Q: The target is a DUF2188 domain-containing protein: MKHIVKYTESERGWGGEIWYRGFDSEEEARAAVHDTNKNLPKDHVPDYYIQAKYDGVKDKVPEGYKF

The starting nanobody, numbered sequentially along its chain, is: EVQLVESGGGLVQPGGSLRLSCAASGRPLSYYLMAWYRQAPGKGRELVAGIDIDGDTDYADSVKGRFTISRDNAKNTLYLQMNSLRPEDTAVYYCVADNDGVWFLGDRNADDFDYWGQGTLVTVSS

The predicted pose of the binder on its target:
């Protein structure tokens, strides 16, 4: 059982990529989310960004994909 | 999963004050970007105020200077202090939470929030 963090890489007009990381605890997973997101602007969506979101608990880490 | 229960709504005269509370359970509310939404009769849901996991706050222009969002992590409770209330503040107020926590009021909409309370009614009328 892993606590999953979903990462989204996006570039306006070019699509993006999804990948995942697994953590042994919720606290570690949420710390990783904060570390990724704390440097993003709070007043606009940038043209290029990577953001993270806590994605719950799963038996194994999901496969990523491009879109 | 976090559960959210709002309280503190009621009838108040214009110019009056209310403090809304949102009790969180199941998860620490410090994990989430928290916000208050409101919905007036016949209208869509409107973002009122938000507070992120770093404690940074933002407000809708219509409530700036009158409303204050805050949270008490030890009590696992989110608050909205509403002062100088006006009839147009009449609405059901919802406590909401999001796992993401990245974009603040200017780019948020209701679909971005994963968790919602059932709402508390505030009526501002003479």
């Amino acid at each position: 059982m892993k606590h999953i963090v979903k990462y989204t890489e996006s570039e306006r007009g070019w699509g993006g990529e999804i990948w995942y990381r697994g953590f042994d605890s919720e606290e570690e997973a949420r710390a990783a989310v904060h570390d990724t997101n704390k440097n993003l602007p709070k007043d606009h969506v940038p043209d290029y960004y990577i953001q993270a979101k806590y994605d719950g608990v799963k038996d194994k880490v999901p496969e990523g994909y491009k879109f | 999963e976090v559960q959210l229960v709002e309280s503190g709504g009621g009838l108040v005269q214009p110019g009056g004050s209310l403090r809304l509370s949102c009790a969180a359970s199941g998860r620490p509310l410090s994990y989430y970007l928290m916000a208050w939404y409101r919905q007036a009769p016949g209208k869509g849901r409107e973002l009122v105020a938000g507070i992120d996991i770093d404690g940074d706050t933002d407000y809708a222009d219509s409530v700036k200077g009158r409303f204050t969002i805050s949270r008490d992590n030890a009590k696992n409770t989110l608050y909205l202090q509403m002062n100088s209330l006006r009839p147009e503040d009449t609405a059901v107020y919802y406590c909401v939470a999001d796992n993401d926590g990245v974009w603040f009021l200017g780019d948020r909409n209701a679909d971005d929030f994963d968790y919602w309370g059932q709402g508390t009614l505030v009526t501002v009328s003479s």

A: All structures and outcomes here are computed predictions, with no measurement behind them.

Q: What does Arg27→His in the binder's CDR1 do?

A: It gives a predicted loss. Arg27 lies against target Glu26 and forms a salt bridge with it. Histidine is shorter and mostly neutral, but this variant cannot be placed reliably on the target, so the cause is uncertain. Arg27 stays.

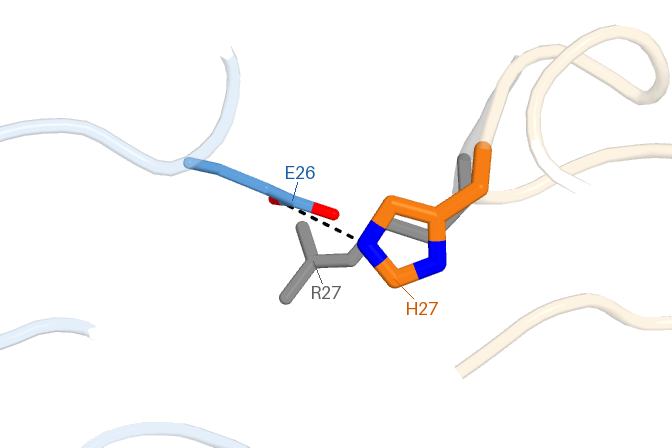
Arg27→His near target Glu26, with the old side chain gray, the new one orange and target residues blue. Here and below, any dashes link polar atoms that lie close in one sampled model; some don't hold up in repeat predictions, and the text doesn't count them.

Q: What about Asp107→Arg in CDR3?

A: The modelled interface improves, making this the best design so far. Asp107 touches target Val45, whereas arginine has no steady partner, so the benefit may be indirect. Binder Phe104 gains contact with target Asn37 and Gln51, and binder Asp100 forms a salt bridge with target Lys53. Meanwhile, binder Asn99 and Asp100 stop packing against that lysine, and binder Asp54 loses its bridge to target Lys42.

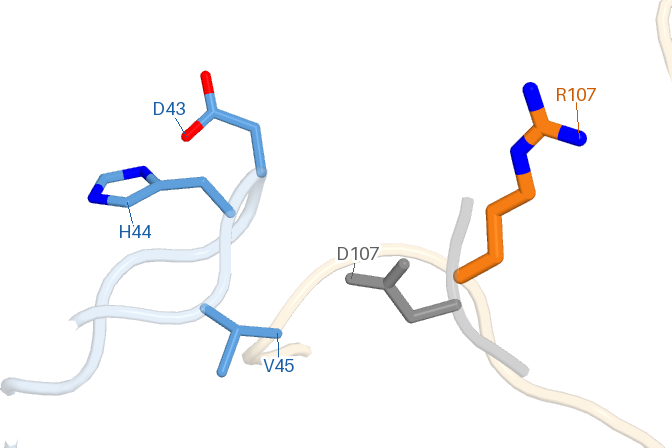
Asp107→Arg with target Asp43, His44 and Val45.

Q: With Arg107 carried forward, how does Asp56→Glu in CDR2 fare?

A: The prediction is essentially unchanged. Either acid pairs with target Lys42, whose flexible side chain probably accommodates the difference in length. Asp56 is kept.

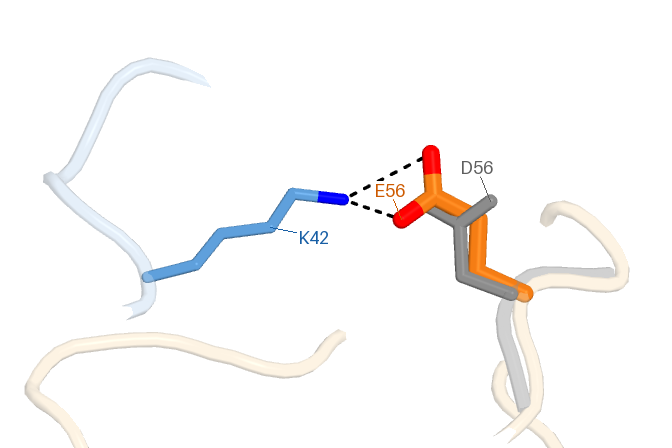
Asp56→Glu beside target Lys42.

Q: And Tyr31→His in CDR1?

A: The modelled interface deteriorates, so Tyr31 stays. Tyrosine rests against target Glu26 and Arg30. Histidine hydrogen-bonds to both but packs only against Arg30, which suggests that covering this helical surface with a larger ring matters more than adding polar bonds.

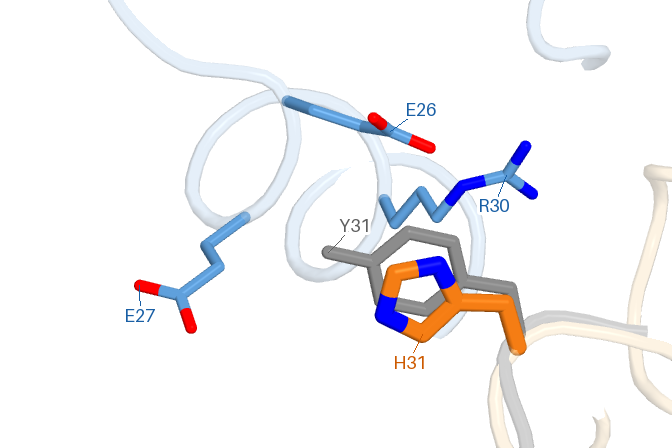
Tyr31→His with target Glu26, Glu27 and Arg30.

Q: What comes of Asp54→Phe in CDR2?

A: A predicted loss, and it is set aside. Binder Asp54 touches and hydrogen-bonds to target His34. Phenylalanine reaches target His34, Asn37 and Lys38 but cannot make that bond. In CDR3, Phe104 also leaves target Asn37, while Leu105 and Gly106 lose their backbone bonds to target Pro41 and Lys42. The added bulk may displace that binder loop.

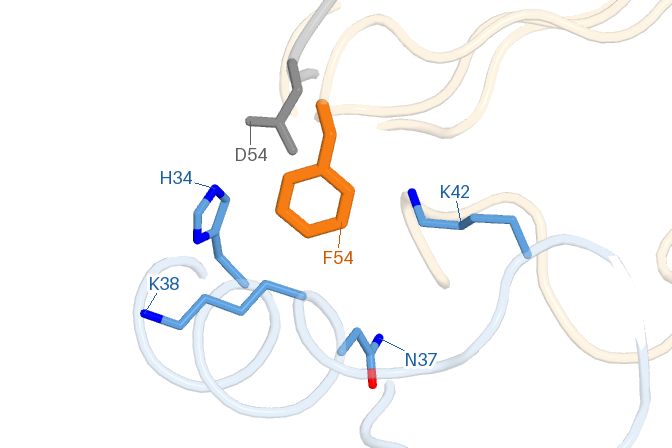
Asp54→Phe with target His34, Asn37, Lys38 and Lys42.

Q: And Asp54→Tyr at the same position?

A: The predicted loss is large. Tyrosine only grazes target His34, and binder Arg107 now sits near the like-charged target Lys53. Both aromatic replacements give up the His34 hydrogen bond, so a small polar side chain seems to suit this spot. Asp54 remains.

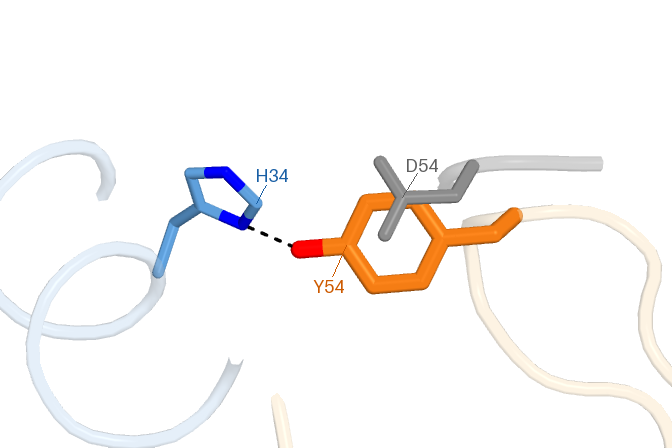
Asp54→Tyr beside target His34.

Q: What happens when Ile53→Asn in CDR2 comes with Phe104→Trp in CDR3?

A: The modelled interface deteriorates, and neither is kept. Asparagine retains little of isoleucine's contact with target His34. Phe104 sits against target Asn37, Leu40 and Gln51, whereas the larger tryptophan lies against target Lys42, and the backbone bonds from binder Leu105 and Gly106 disappear. Either replacement could be responsible.

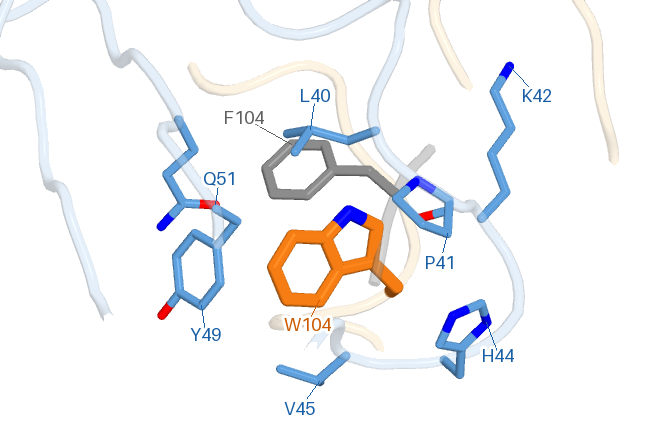
Phe104→Trp with target residues including Leu40, Lys42 and Gln51.

Q: How does Asp114→Tyr in CDR3 compare?

A: It brings a predicted loss. Asp114 forms a salt bridge with target Lys53, while the uncharged tyrosine finds no lasting contact. Binder Tyr32 also loses its hold on target Arg30. The charge pair probably helps seat the binder, and Asp114 stays.

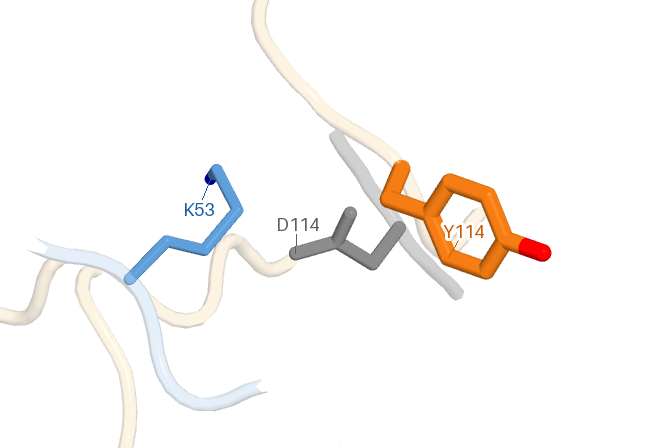
Asp114→Tyr beside target Lys53.

Q: What about Arg27→Pro in CDR1 together with Asp100→Thr in CDR3?

A: The pair gives a predicted gain and becomes the best design so far. Proline still touches target Glu26, without the salt bridge. Threonine keeps the backbone hydrogen bond to target Asn37 and packs against target Lys53 instead of pairing with its charge. Binder Asp98 loses its own bridge to that lysine, while binder Asn99 gains contact with it and a backbone-to-backbone bond with target Tyr54. Binder Trp103 also meets target Lys42. Neither replacement can be credited alone.

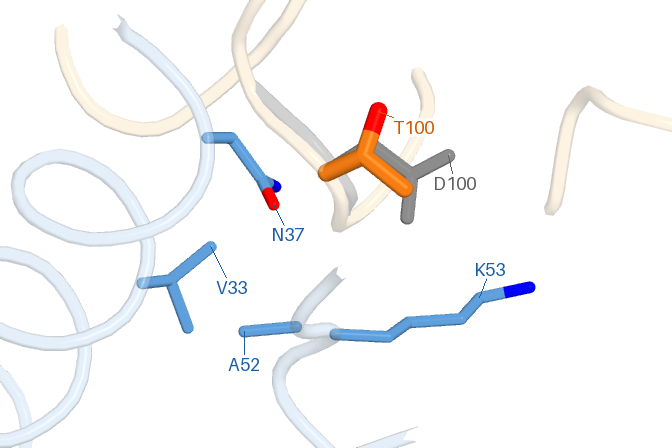
Asp100→Thr with target Val33, Asn37, Ala52 and Lys53.

Q: On that design, what does Gly106→Tyr in CDR3 do?

A: The modelled interface holds level. The backbone bond to target Lys42 persists, and tyrosine adds contact with target Asp43 and His44, including a hydrogen bond to the Asp43 backbone. Why these additions bring no benefit is unclear. Gly106 is retained.

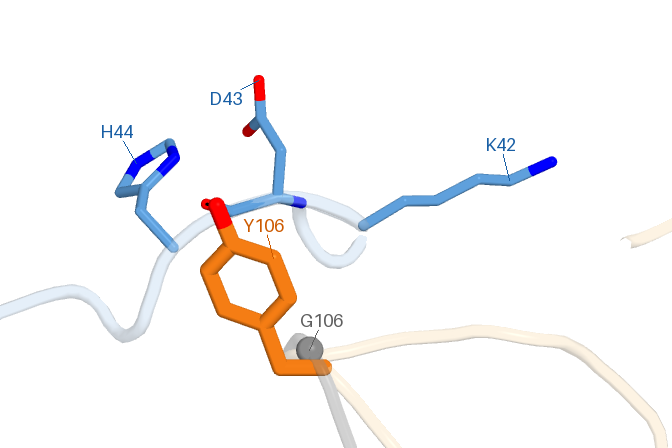
Gly106→Tyr with target Lys42, Asp43 and His44.

Q: And Pro27→Asn?

A: There is no appreciable predicted change, so Pro27 stays. Asparagine hydrogen-bonds to target Glu26 where proline leans against it. Either kind of contact appears adequate, even without a positive charge.

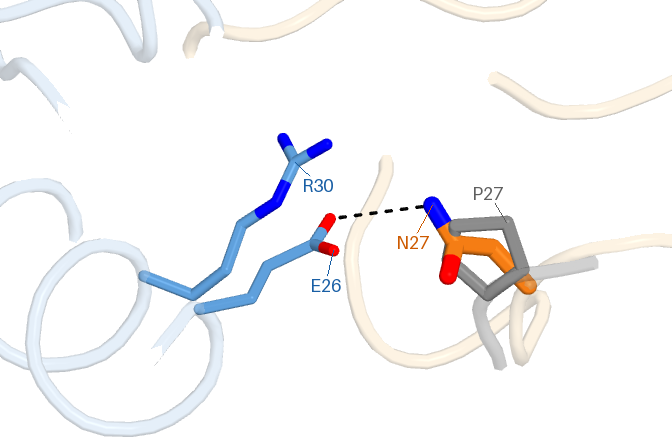
Pro27→Asn with target Glu26 and Arg30.

Q: How does the trial of Tyr31→Gly turn out?

A: It ends in a predicted loss. Glycine makes a backbone hydrogen bond to target Arg30 but has no side chain to cover that residue and Glu26. As with histidine, reduced packing is the likely cost, and Tyr31 is kept.

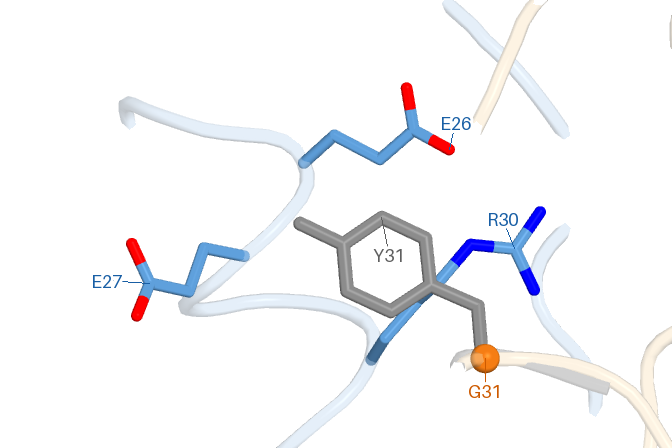
Tyr31→Gly with target Glu26, Glu27 and Arg30.

Q: What of Tyr31→Asp combined with Leu105→Asn in CDR3?

A: The modelled interface deteriorates sharply, and both are dropped. Asp31 forms a salt bridge with target Arg30 but brings its negative charge near target Glu26, which binder Pro27 no longer touches. Leu105 lies on a hydrophobic patch of target Val45, Pro46 and Tyr49, with a backbone bond to Pro41. The polar asparagine gives all this up for contact with target His44, and binder Phe104 takes up part of the patch. Both replacements plausibly hurt, but their shares are unknown.

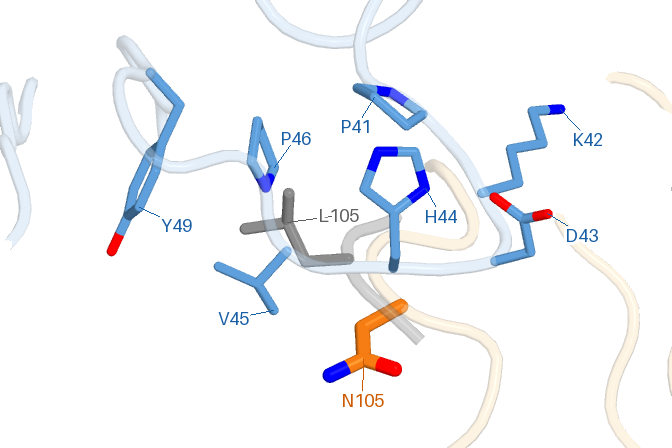
Leu105→Asn with target residues including Pro41, His44, Val45, Pro46 and Tyr49.

Q: What does Thr100→Ala do?

A: The modelled interface improves, and this is now the best design so far. Like threonine, alanine touches target Lys53 and bonds to target Asn37 through its backbone. Binder Asp98 regains its bridge to that lysine and binder Asp112 adds a backbone bond to it. Binder Asn99 loses its backbone-to-backbone bond with target Tyr54, and binder Trp103 leaves target Lys42. A smaller side chain may give its neighbours room to gather around the target's Lys53.

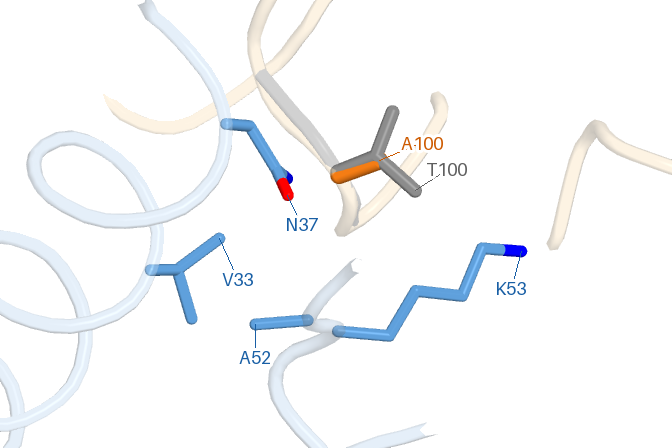
Thr100→Ala with target Val33, Asn37, Ala52 and Lys53.

Q: With Ala100 in place, how do Arg107→Asp and Asp112→Gln in CDR3 fare together?

A: They produce a predicted loss and are not kept. Gln112 preserves the backbone bond to target Lys53. Asp107 removes a like charge near that lysine but has no stable partner. Binder Asp54, Asp56 and Trp103 gain contacts with target Lys42, while binder Phe104 leaves target Asn37. This agrees with the earlier preference for Arg107, though Gln112 may contribute.

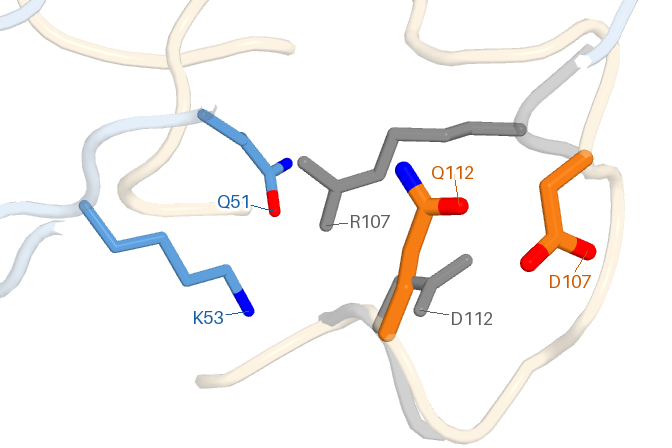
Arg107→Asp and Asp112→Gln with target Gln51 and Lys53.

Q: And Tyr31→Gly with Asp54→Leu?

A: A large predicted loss follows, so neither is adopted. The pair removes the ring that covers target Glu26 and Arg30 and the acid that bonds to target His34. No dependable binding arrangement emerges, so the new contacts cannot be described.

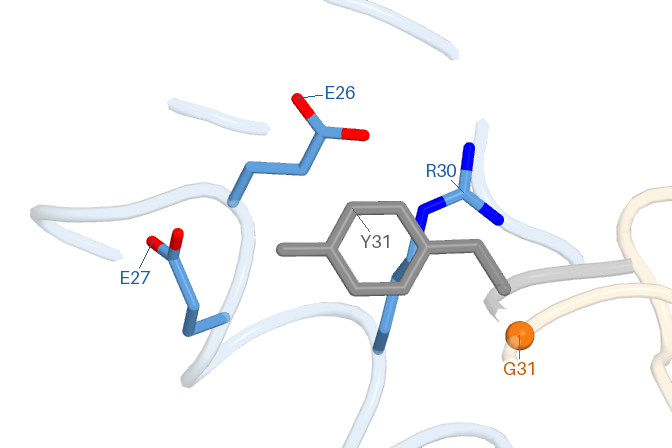
Tyr31→Gly near target Glu26, Glu27 and Arg30.

Q: What about Tyr32→Gln in CDR1?

A: The modelled interface deteriorates greatly. Tyr32 both lies against target Arg30 and hydrogen-bonds to it, while glutamine hardly reaches it. Binder Asn99 regains its backbone-to-backbone bond with target Tyr54, but that apparently cannot replace a ring supporting the arginine. Tyr32 stays.

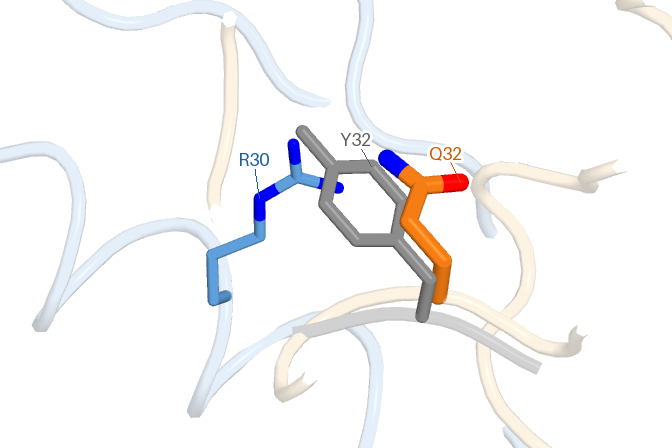
Tyr32→Gln beside target Arg30.

Q: And Asn99→Leu in CDR3?

A: This is a large predicted loss, and Asn99 is kept. Asparagine hydrogen-bonds to target Arg30 and the backbone of target Tyr54. Leucine, similar in size, touches both but makes neither bond. Despite some new contacts with the target's loop, binder Tyr31 leaves target Glu26, and binder Tyr32 and Asp54 lose their hydrogen bonds. The amide probably helps align the wider interface.

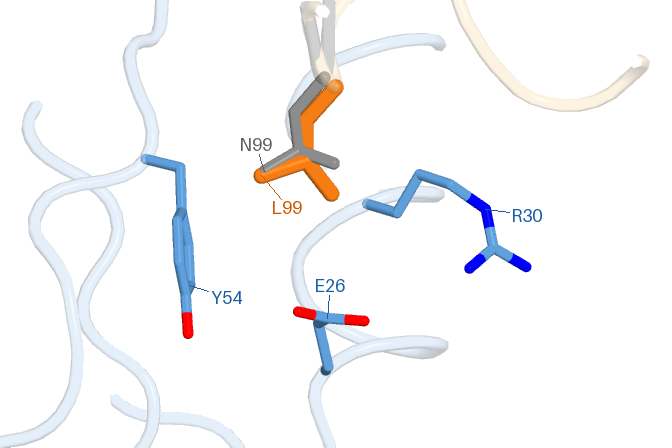
Asn99→Leu with target Glu26, Arg30 and Tyr54, the old binder laid onto the new pose.

Q: Which design is best overall?

A: The one carrying Arg27→Pro, Asp100→Ala and Asp107→Arg. It shows a large predicted gain over the start, with a confidently modelled interface. Its sequence is: EVQLVESGGGLVQPGGSLRLSCAASGPPLSYYLMAWYRQAPGKGRELVAGIDIDGDTDYADSVKGRFTISRDNAKNTLYLQMNSLRPEDTAVYYCVADNAGVWFLGRRNADDFDYWGQGTLVTVSS

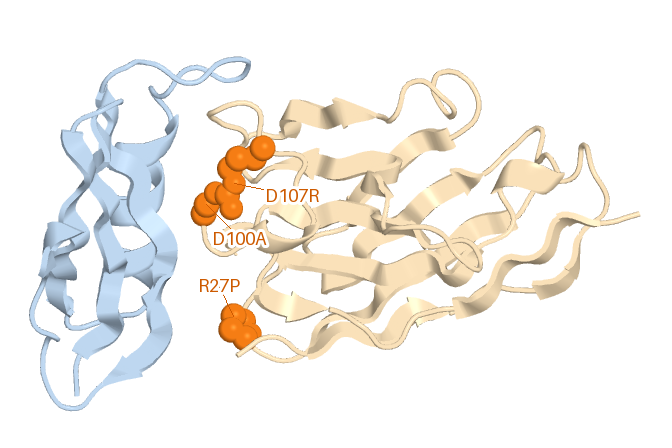
The final complex, with the target pale blue, the binder pale orange and side chains that differ from the start as orange spheres.

Q: What does this target want from a binder?

A: Along the target's helix, the predictions favor binder Tyr31 and Tyr32 against Arg30, a hydrogen-bonding Asn99 linking that arginine to the target's strand, and the binder's small polar Asp54 beside Ile53 at target His34. Around the target's loop, they favor designs that keep hydrophobic binder Phe104 and Leu105, with backbone bonds from positions 105 and 106. Near target Lys53, they favor a small residue at binder position 100 and an acid at 114, joined by Asp98. Arginine is preferred to aspartate at binder position 107, though direct contacts do not explain why.

Binder position 27 accepts proline or asparagine, 56 either acid, and 106 glycine or tyrosine. The predictions disfavor aromatic bulk at binder position 54, shrinking either CDR1 tyrosine, and giving up the polar bonds of Asn99 or Asp114.